# Variants of a minibinder against ribosomal protein uL24

The binder covers a surface of large ribosomal subunit protein uL24 from Cystobacterineae that is built from a short helix, neighboring strands and several loops. Small side chains lie on and around the helix, with charged ones nearby. The binder has 64 residues and lays two helices across this surface.

Target sequence: MQKLKVGDTVQVQAGAEASEKTPATKRGKVLKIDRESGRVTVEGLRLVKRHLRKTPQNPEGGIVEKPGTIALASLQVVCAKCDKATRVGIKTEGEKHQRFCKKCKALID

Starting binder: NPPPLIMTEREFRDLMAELTRRMTNEIVEALENGESEEEVIDIIEDILELMVEIARVYYRSLQQ

Here is the predicted structure of the unmutated complex.
Amino acid sequence: MQKLKVGDTVQVQAGAEASEKTPATKRGKVLKIDRESGRVTVEGLRLVKRHLRKTPQNPEGGIVEKPGTIALASLQVVCAKCDKATRVGIKTEGEKHQRFCKKCKALID
Amino acid sequence: NPPPLIMTEREFRDLMAELTRRMTNEIVEALENGESEEEVIDIIEDILELMVEIARVYYRSLQQ
């Protein structure tokens, strides 16, 4: 069972986002996970400026911000119950797999 | 154009350093809280799994 899922709130533990922002701004919602590359797209984090060329479809052009990716290993899930970045444990009850916060033991699912 | 490297050497080094720091901090906290040897081993195993994953990604980045 995957410990990280799309829709989870995560916190960046390393990298530029971790060193430049307060805990609240180091967090975001997982939009996409690429397990082959070990990269995660997180809403509002790692914004990358791109220069858009002027075209008939985009006559204004200019610089826009688009989400970049963050290494999966640099993220931890934020537990909604204790509001802390945490390791995620897996409980197995029969065929049912549930994620839990290893700090406060609350279920995350 | 060729795809960008998925992980640079600098990023790999930074992730390894962070995981080491995180592992050490969690182990010390577990010991201060009187947690079992099994919990300490669990912390190490979780961190090693992450280290293996970033090593795999870095190796694949070098193959491009």

Every structure and outcome here is a model's prediction, not an experimental result. Each variant is compared with the parent sequence, the best design up to that point. Target residues are marked as such, and all others belong to the binder.

1. L15Y+I54V changes both helices: L15 in helix 1 rests on target A71, and I54 in helix 2 grazes target A73. What the pair does, in the prediction, is leave binding about as it was. Y15 keeps target A71, reaches target A16 and hydrogen-bonds to target E17, while E49 pairs with target K3. The added contacts bring no evident benefit, and the parent sequence stays.

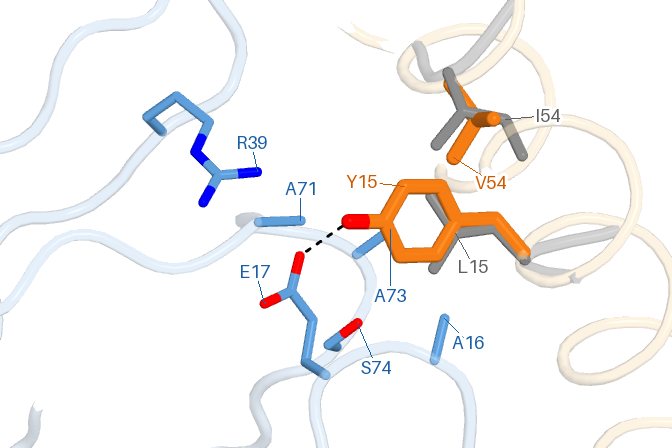
L15Y+I54V near target A16, E17, A71 and A73, with the old binder overlaid on the new pose, old side chains gray, new ones orange and target residues blue. Here and below, any dashes link polar atoms that lie close in one sampled model; only those that persist from model to model count as bonds in the text.

2. R22V+D42Y replaces R22 in helix 1, which hydrogen-bonds to the backbone of target A73 and touches target Q76, and D42 in helix 2, which forms salt bridges with target R87 and K102. In predicted binding, the variant is far inferior to the parent sequence. It cannot be placed reliably on the target. The lost polar contacts are a likely cause, though this variant cannot separate the mutations.

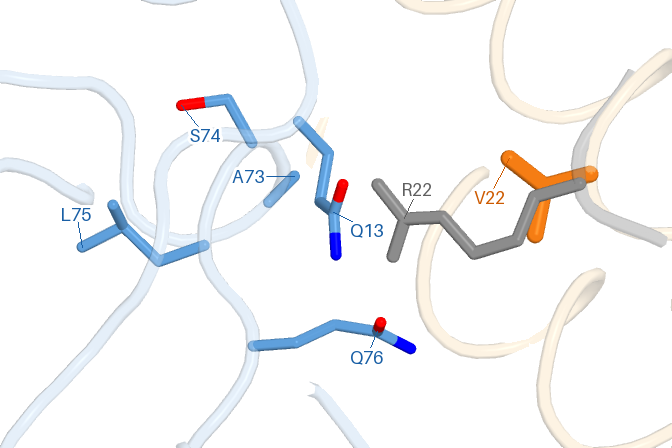
R22V, overlaid on the earlier pose, near target Q13, A73 and Q76.

3. L19I alters a helix 1 leucine that only brushes target A73. Under this mutation, the modelled interface becomes neither stronger nor weaker. Both I19 and I54 settle against target A73, apparently too small a change to matter, and L19 stays.

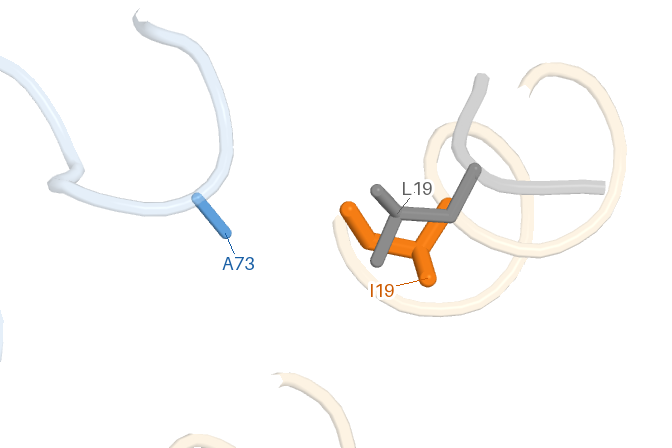
L19I beside target A73.

4. R10E+E11F changes neighbors in helix 1, where R10 has no lasting target contact and E11 forms a salt bridge with target R39. The predicted effect is to reduce binding. The binder's placement becomes uncertain, perhaps because the salt bridge is gone, although the charge reversal at position 10 may contribute.

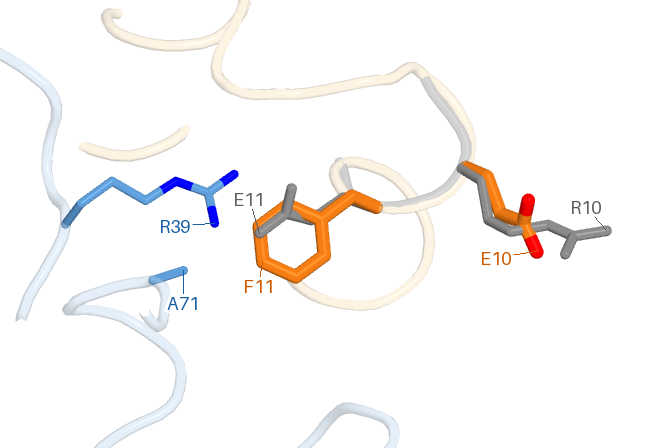
R10E+E11F, overlaid on the earlier pose, near target R39 and A71.

5. E18P replaces a helix 1 glutamate lying against target A14. In computed binding, the variant is on par with the parent sequence and is not kept. P18 only skims target A14, while E49 pairs with target K3 and I54 meets target A73. Proline usually strains a helix, so these contacts may be offsetting a cost.

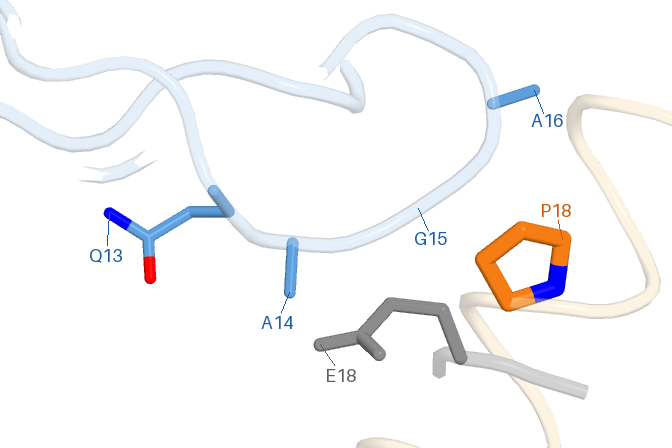
E18P beside target Q13, A14, G15 and A16.

6. L5Y changes a residue in the N-terminal loop that has no stable contact with the target. Under L5Y, the interface is predicted to become stronger. Y5 lies against target R39 and hydrogen-bonds to it, which plausibly anchors the loop, since tyrosine offers arginine both a flat ring and a hydroxyl. L5Y joins the parent sequence.

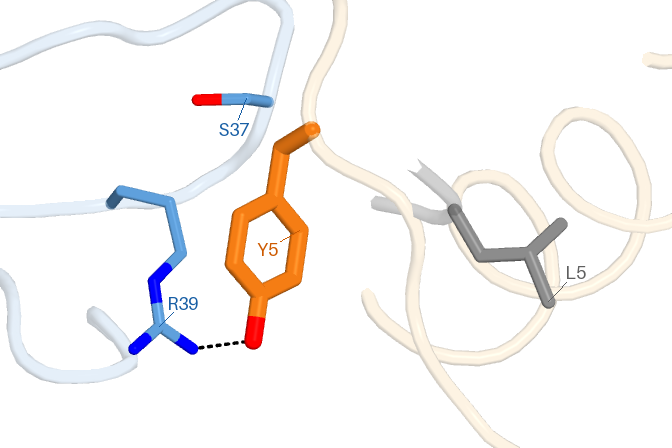
L5Y near target S37 and R39, with the old binder overlaid on the new pose.

7. E26L replaces a helix 1 glutamate that hydrogen-bonds to target Q76 and forms a salt bridge with target R87. What it does is sharply reduce predicted binding. No dependable bound arrangement emerges, probably because leucine can neither balance the arginine's charge nor accept a hydrogen bond.

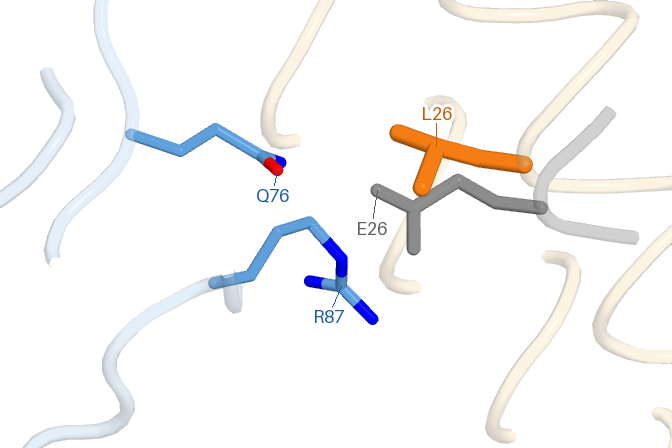
E26L beside target Q76 and R87.

8. L50M alters a helix 2 leucine seated on target A73. The mutation is expected to make the binder inferior to the parent sequence. M50 leaves that alanine and merely grazes target M1, though I54 now meets target A73. Branched leucine seems to fit this spot better than the longer, more flexible methionine.

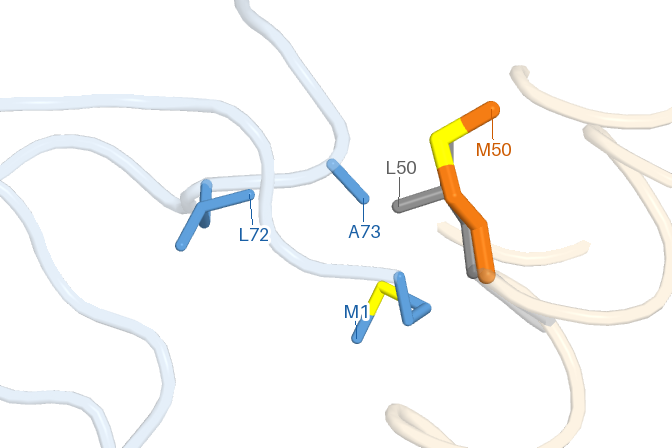
L50M with target M1, L72 and A73.

9. R60H changes a helix 2 arginine in faint contact with target E36. The predicted interface is about as strong as before, and R60 stays. H60 makes no persistent contact, suggesting that the position contributes little in this parent sequence.

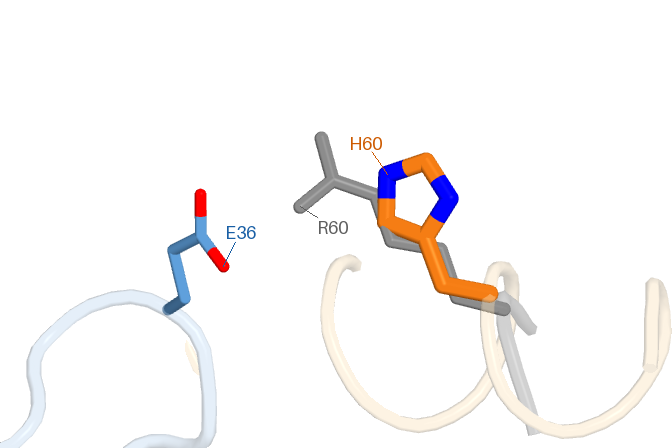
R60H near target E36.

10. R22I replaces the arginine that touches target Q13 and Q76 and hydrogen-bonds to the backbone of target A73. The computed effect is a large loss of binding, with no well-defined position on the target. Isoleucine, like valine in variant 2, lacks arginine's reach and side-chain hydrogen-bond donors, which could explain both results.

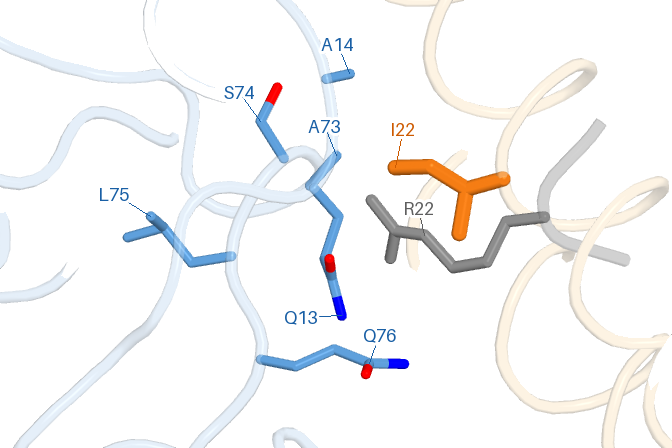
R22I among target Q13, A14, A73 and Q76.

11. D46F replaces a helix 2 aspartate that forms salt bridges with target K3, R87 and K102. In predicted binding, the variant falls below the parent sequence. F46 lies against target Q2 and R87, and E26 loses its packing against that arginine. An aromatic ring appears to be a poor substitute for negative charge in this basic patch.

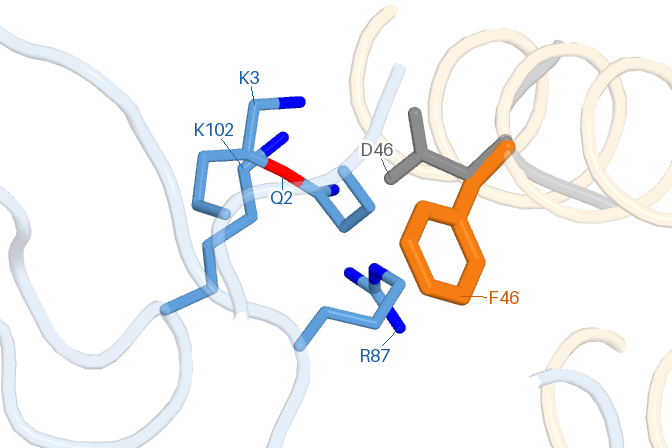
D46F with target Q2, K3, R87 and K102.

12. E18N+L19F changes adjacent helix 1 residues, with E18 resting on target Q13 and A14 and L19 on target A73. Under this pair, the modelled interface becomes far weaker, and the binder finds no reliable placement. Phenylalanine may be too bulky for a site that accepts leucine or isoleucine, but neither mutation is tested alone.

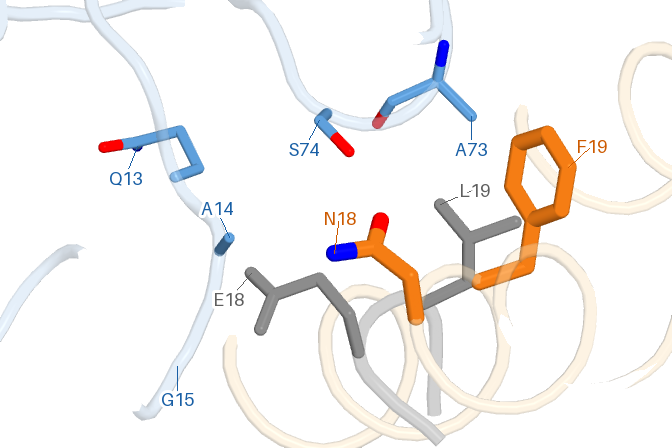
E18N+L19F near target Q13, A14, A73 and S74.

13. E18K+D46Y replaces the glutamate beside target Q13 and A14 and the aspartate facing target K3, R87 and K102. What the pair does is lower predicted binding. K18 just reaches target S74, and Y46 leans on target K3 and R87 without salt bridges. R22 loses its hydrogen bond to the target backbone, although E49 pairs with target K3. As in variant 11, removing D46's charge is a plausible cause, but K18 may share the responsibility.

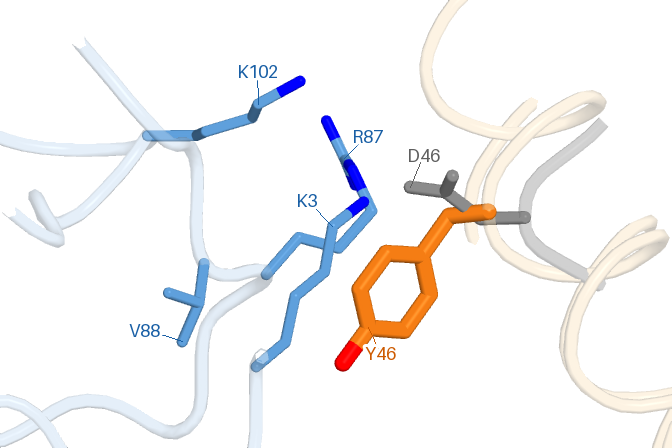
D46Y with target K3, R87, V88 and K102.

14. Y5D+E18F replaces the tyrosine on target R39 and the glutamate on target Q13 and A14. In modelled binding, the variant is level with the parent sequence, which stays. D5 touches target S37 but sits near the like charge of target D34. F18 keeps the glutamate's packing partners, while R22 and E26 lose hydrogen bonds. The contacts do not explain the even result; one mutation may compensate for the other.

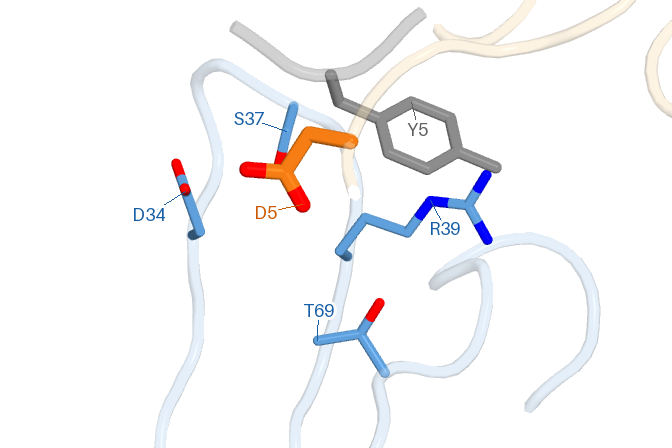
Y5D near target D34, S37 and R39.

15. E18N+E53L changes E18, on target Q13 and A14, and E53 in helix 2, which lightly contacts target R35, G38 and L72. Under this pair, the interface is predicted to become much stronger. L53 nestles against target G38 and L72, while N18 only brushes target A14 and G15, and E11 comes near the like charge of target E17. Leucine probably suits this nonpolar spot because it avoids the cost of burying a charge, though its effect is not isolated. Both mutations are carried forward.

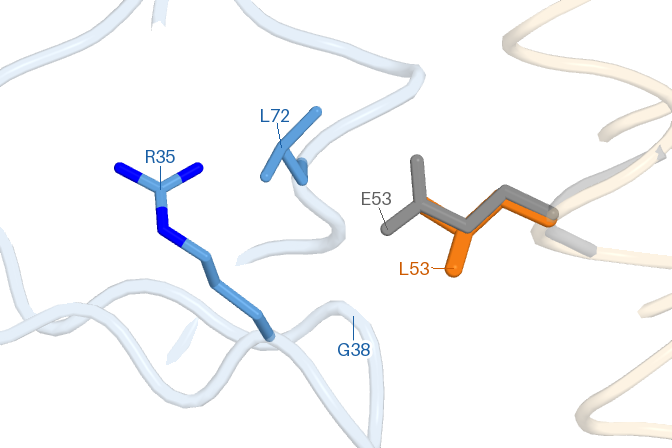
E53L near target R35, G38 and L72, with the old binder overlaid on the new pose.

16. I47Y changes a helix 2 isoleucine with no consistent target contact. In predicted binding, the variant is superior to the parent sequence, and the mutation is kept. Y47 itself only grazes target Q76 and R87. However, N18 gains a hydrogen bond to the backbone of target Q13, D46 regains its salt bridge with target K102, and E49 pairs with target K3. The benefit may therefore be indirect, through a small shift in how the helices sit.

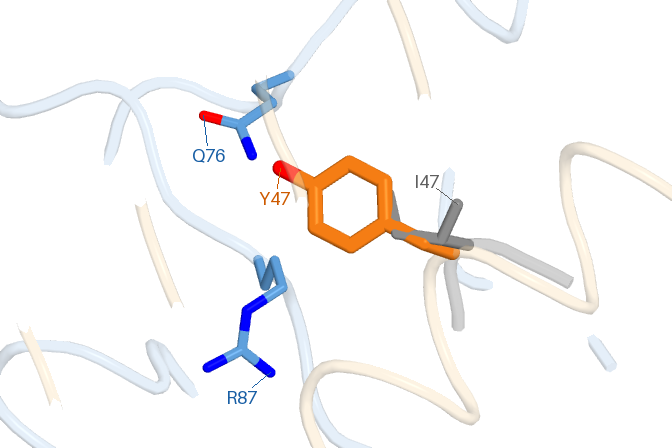
I47Y beside target Q76 and R87.

The best design overall carries L5Y+E18N+I47Y+E53L. It is predicted to bind far better than the starting binder, and its interface is modelled with confidence.

Final binder: NPPPYIMTEREFRDLMANLTRRMTNEIVEALENGESEEEVIDIIEDYLELMVLIARVYYRSLQQ

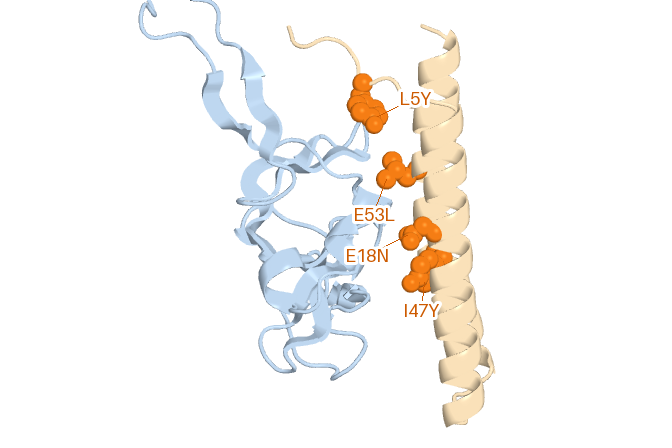
The whole final complex, with the target pale blue, the binder pale orange and side chains that differ from the start as orange spheres.

Against this target, the predictions favor acidic side chains facing the basic patch of target K3, R87 and K102. E26 and D46 have the clearest support, with E39, D42 and E49 adding salt bridges. They also favor arginine at position 22, reaching the backbone of target A73. Around the target's short helix and nearby strand, they prefer medium-sized aliphatic residues: leucine or isoleucine at 19, leucine at 50 and probably leucine at 53. Tyrosine helps at 47 and at 5, where it joins E11 on target R39, while position 18 appears fairly tolerant.

The predictions argue against hydrophobic replacements for R22, E26 or D46, and against methionine at 50. Phenylalanine at 19 and removal of the charge at 11 or 42 also look risky, although that evidence comes only from paired mutations.